# Substitutions in a minibinder against peptide deformylase

The surface this binder covers on bacterial peptide deformylase runs from an acid-rich helix, across loops bearing both greasy and charged side chains, to a site bordered by a strand and another helix. The structures are computed, and every verdict on binding comes from a prediction of the interface rather than a measurement.

Target sequence: MAVRPIRKYGDPALRETSQLIEATTPEIRRLAEDMIDTMIDAQGIGLAAPQVGKTIRLFVIDLSVMEPESIIDRIGSIKEGEPSQIALINPRVIKQEGEQVGEEGCLSFPDLYDKVTRPNMIRVEAQDLDSNPIEIEGSGILARALIHEVDHLDGVLFIDRLSKFRLRFIQGKLRKLKKSTEEEL

Starting binder, 68 residues: KINLSGISKKNRKKVRKILKRLKASGGKLKISEVDLKGFSRKDRRIFYYLFRRLQRKYNKDFKEELKF

Each mutant is compared with the parent sequence, the best design up to that point. All substitutions are in the binder.

## R41->H and K67->R

R41, in the binder's second helix, forms a salt bridge with target E33 but lies near the like-charged target R29. K67, in the tail, makes backbone hydrogen bonds with target Q43 and I45. What do histidine and arginine do here?

Result: The prediction is about level, and the parent sequence stays. H41 gives up both the salt bridge and the repulsion, which may cancel, while R67 keeps the backbone bonds.

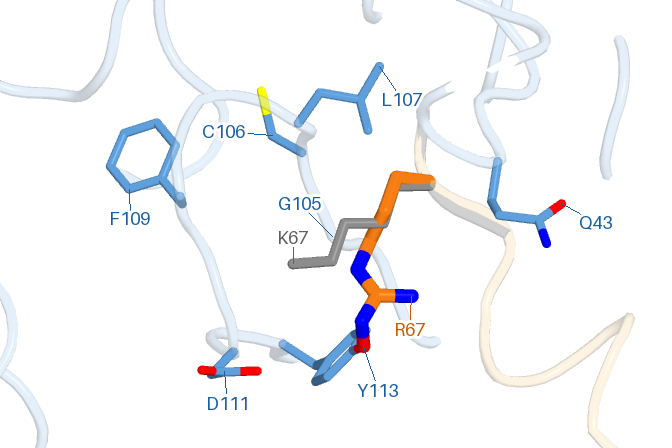
K67->R near target Q43, C106, L107 and Y113, with the old side chain gray, the new one orange and target residues blue. Here and below, any dashes link polar atoms that lie close in one sampled model; the text counts only contacts that most of the models share.

## F51->Y

F51, in the second helix, has no lasting contact with the target. Does adding a hydroxyl matter?

Result: Predicted binding is essentially unchanged, so F51 stays. Y51 reaches target I40, but binder Y49 loses target S64 and E82, possibly offsetting the gain.

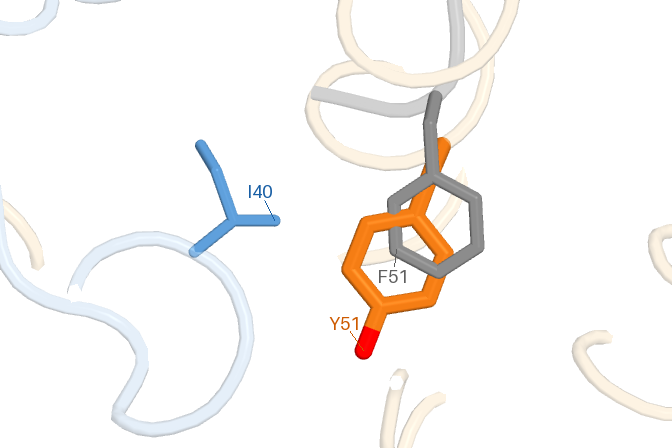
F51->Y beside target I40.

## I31->K

I31, in a binder loop, rests against target D37, I40 and D41, and its backbone hydrogen-bonds to D41. How does lysine fare among these acids?

Result: The mutant comes out far behind in the prediction and is dropped. K31 forms a salt bridge with target D41, but the binder shifts and binder S32 loses its hydrogen bonds to that residue. The charge pair apparently cannot replace isoleucine's fit.

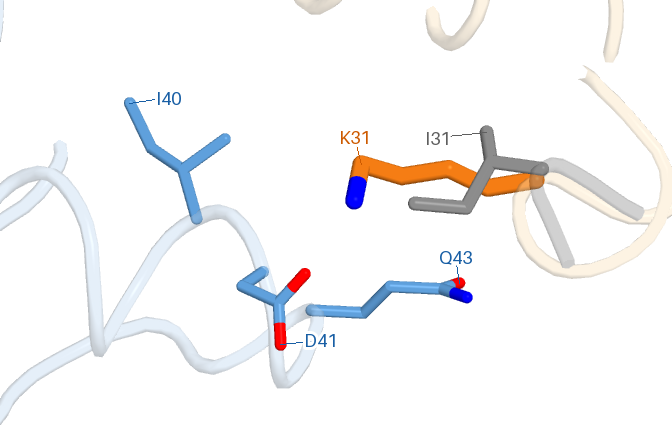
I31->K near target I40, D41 and Q43, with the old binder laid onto the new pose.

## E64->D

E64, in the third helix, hydrogen-bonds to target Y113 through its backbone. What happens with a shorter acid?

Result: The model rates the two about equally, and E64 stays. D64 keeps the bond, as expected of a main-chain contact.

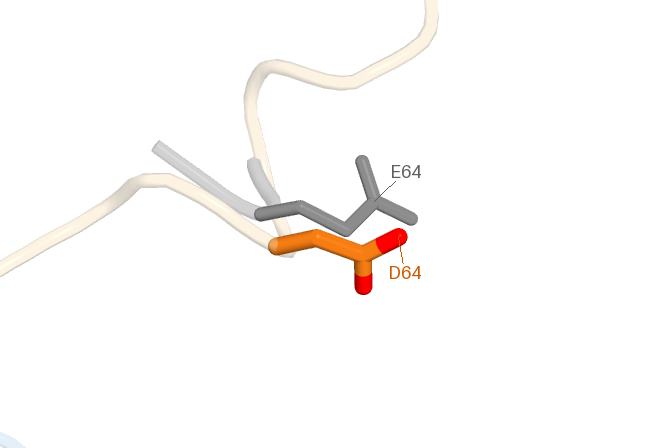
E64->D, with no target residue close enough to draw.

## I31->L

Leucine is an isomer of I31, the loop residue lying against target D37, I40 and D41. Are the two interchangeable?

Result: This substitution is predicted to impair binding severely and is discarded. L31 keeps target I40 and D41 but trades D37 for M1, and binder Y49 and K63 lose contacts elsewhere. Together with the lysine mutant, this suggests that isoleucine's particular shape matters beyond its greasiness.

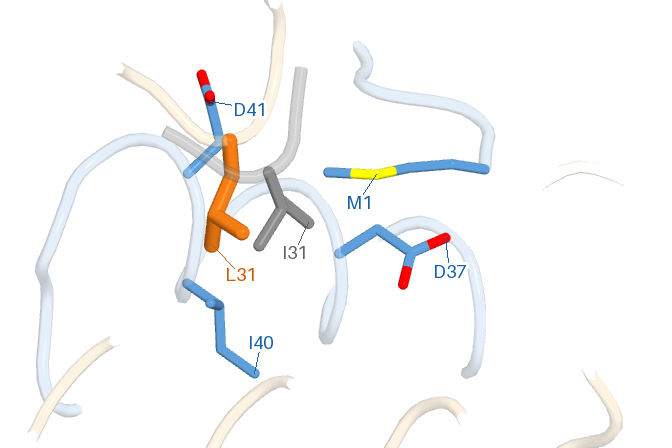
I31->L among target M1, D37, I40 and D41.

## R52->L

R52, in the second helix, lies against target I40 and V65, hydrogen-bonds to the backbone of G44 and forms a salt bridge with D62. What does leucine do in its place?

Result: By the model, the mutant is far less likely to bind, and R52 stays. No reliable placement emerges, so there are no new contacts to read. Leucine cannot make arginine's polar bonds, which this parent sequence may depend on.

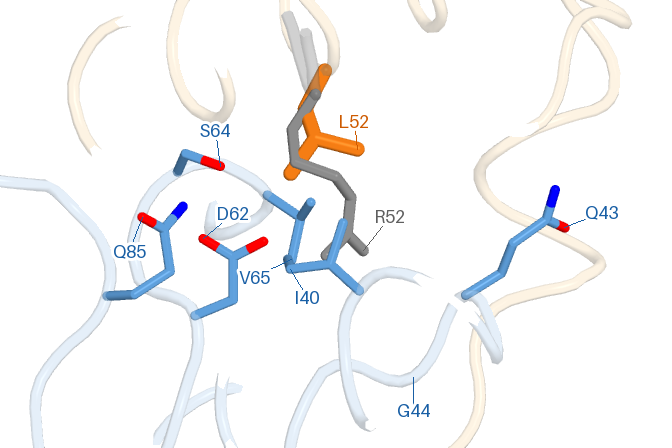
R52->L near target I40, G44, D62 and V65.

## R52->F and F68->I

Here R52, the partner of target G44 and D62, changes along with the terminal F68, which nestles among target I45, E104, I141, R144, A145 and H148. How does this pair fare?

Result: Binding is predicted to be much weaker, and neither substitution is kept. The model cannot place the binder with confidence. Losing arginine's bonds or the terminal ring could be responsible, and this mutant cannot separate the two.

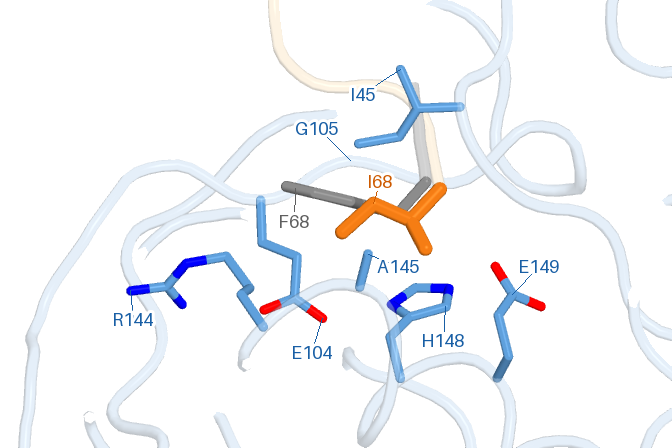
F68->I among target I45, E104, R144, A145 and H148.

## Y48->L and L66->A

Y48, in the second helix, covers target I36, D37, I40 and Q85 and hydrogen-bonds to D37. L66, in the tail, touches target I45 and V65. What follows when both shrink?

Result: The mutant falls behind in the prediction and is set aside. L48 retains only target I40, and A66 merely grazes the surface. Reduced packing is a likely cause, though neither position can be singled out.

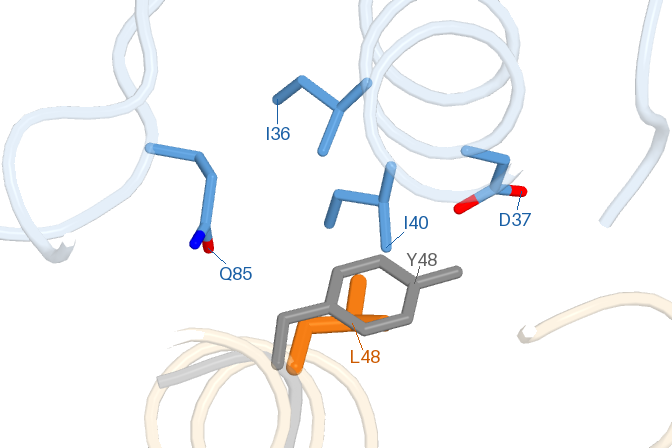
Y48->L near target I36, D37, I40 and Q85.

## F68->Y

F68 sits in the pocket around target I45, I141 and H148, its backbone bonded to target G105. What does a hydroxyl on this ring do?

Result: The substitution is predicted to improve binding, and this mutant becomes the parent sequence. Y68 keeps the G105 bond and its pocket neighbours except I141. Binder Q55 and N59 now reach target Q43, while the salt bridges from binder R45 and K63 disappear. No hydrogen bond from the hydroxyl appears, so the contacts do not clearly explain the gain.

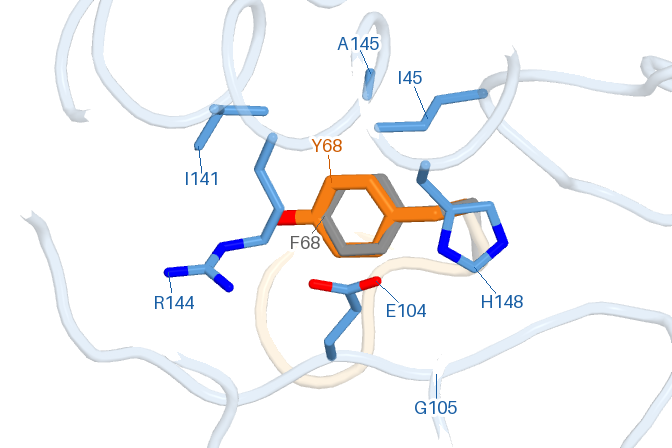
F68->Y among target I45, E104, G105, I141, R144, A145 and H148.

## R52->L and R56->V

In the Y68 parent sequence, R52 still bonds to target G44 and D62. R56, a helical turn away, contacts target V65 and forms a salt bridge with target E67. What if both become hydrophobic?

Result: The mutant comes out ahead in the prediction and is the new parent sequence. The binder shifts, with L52 and V56 both against target V65, L52 also touching S64, and binder I31 moving to target Q43. Binder Y48 now hydrogen-bonds to target G44, as R52 did.

R52->L alone was predicted to be very harmful in the starting design. V56, Y68 or both may let it suit a different pose, built around a greasy patch.

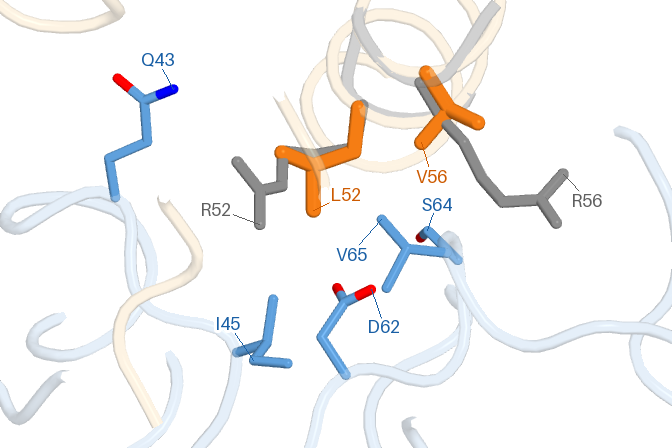
R52->L and R56->V near target D62, S64 and V65, with the old binder laid onto the new pose.

## E64->K

E64 now lies against another acid, target E103. What does reversing its charge do?

Result: Predicted binding hardly moves, and E64 stays. K64 touches target E103 without forming a salt bridge, so charge seems to count for little here.

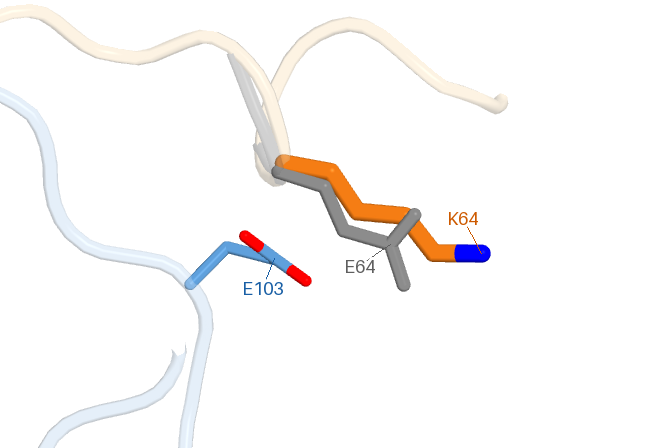
E64->K beside target E103.

## K67->R

K67 now touches target L107 and shares a backbone hydrogen bond with target I45. How does arginine fare on its own?

Result: The prediction is a near tie, leaving K67 in place. R67 keeps both contacts, reaches target Y113 and hydrogen-bonds to the backbone of target A42. The shared main-chain bond may matter more than these additions.

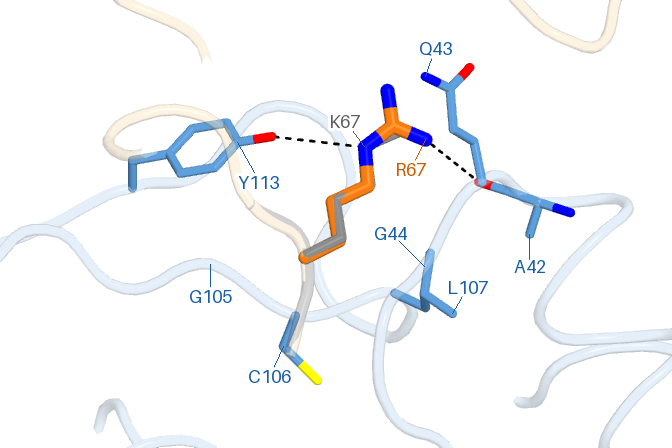
K67->R near target A42, L107 and Y113.

## E65->S and K67->R

E65, in the third helix, bonds through its backbone to target Y113, while K67 meets target I45 and L107. What happens when both change?

Result: The mutant is about as likely to bind, by the model, and is not adopted. S65 preserves the backbone bond, probably explaining the tolerance. R67 hydrogen-bonds to target A42 and Y113, but binder I46 loses target G81 and E82.

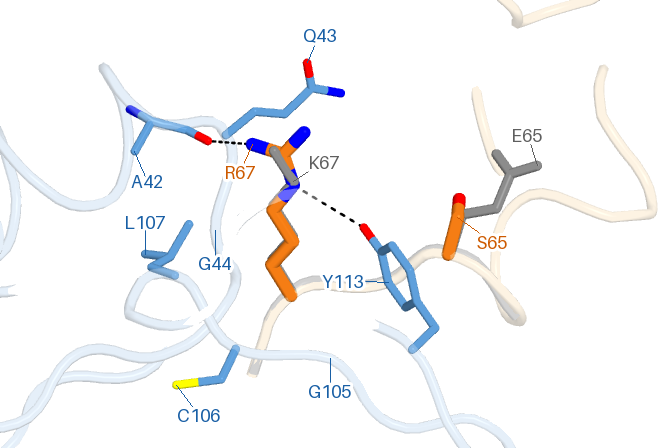
E65->S and K67->R, with target A42, Q43, L107 and Y113 drawn.

## L52->K and K63->A

L52 lies against target S64 and V65. K63, in the third helix, touches target I141 and again pairs with target E67. What comes of adding one lysine and removing another?

Result: The mutant is predicted to bind far more weakly, so the parent sequence stands. K52 touches target V65 but does not recover arginine's salt bridge with D62, and A63 loses E67 and scarcely reaches I141. An unpaired charge by the greasy patch, the truncated side chain or both may be responsible.

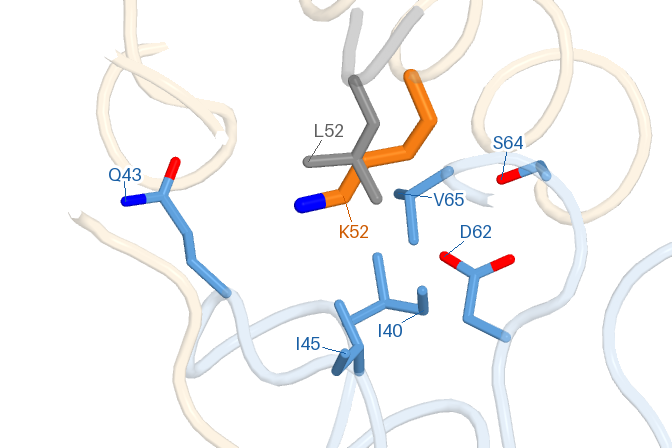
L52->K near target D62, S64 and V65.

## F62->V

F62, in the third helix, only brushes target Q43 and V65. Does its size matter?

Result: Valine is predicted to impair binding, and F62 stays. V62 makes no persistent target contact, while binder L52 loses target S64 and binder I31 loses its bond to target Q43. The ring may help brace the binder's shape.

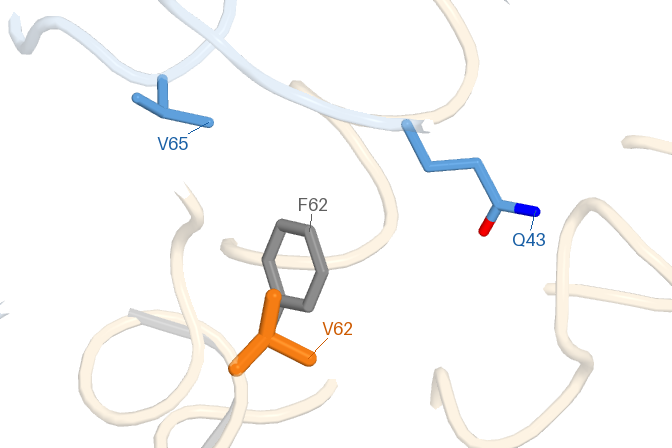
F62->V near target Q43 and V65.

## What this target wants from a binder

The best design carries F68->Y, R52->L and R56->V. It comes out far ahead of the start in the prediction, with a confidently modelled interface.

Final binder: KINLSGISKKNRKKVRKILKRLKASGGKLKISEVDLKGFSRKDRRIFYYLFLRLQVKYNKDFKEELKY

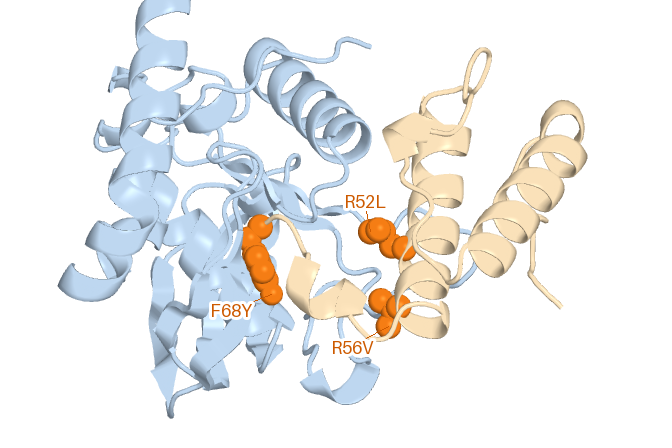
The final complex, with the target pale blue, the binder pale orange and side chains that differ from the start as orange spheres.

The predictions favor an aromatic residue at binder position 68, tyrosine over phenylalanine, in the pocket by target I45 and H148. They favor leucine and valine together at binder positions 52 and 56 against target V65, and retaining isoleucine at 31 and a bulky ring at 62.

The favored design also keeps binder Y48 on target I40 and G44, binder L66 on target I45, and binder R41, R45 and K63 paired with target acids, though no mutant isolates their contributions. Binder positions 64, 65 and 67 tolerate the replacements tried, which leave the tail's backbone bonds largely intact.

The predictions argue against replacing I31 with lysine or leucine, shrinking F62, trimming Y48 and L66 together, combining L52->K with K63->A, or removing R52 without the accompanying substitutions.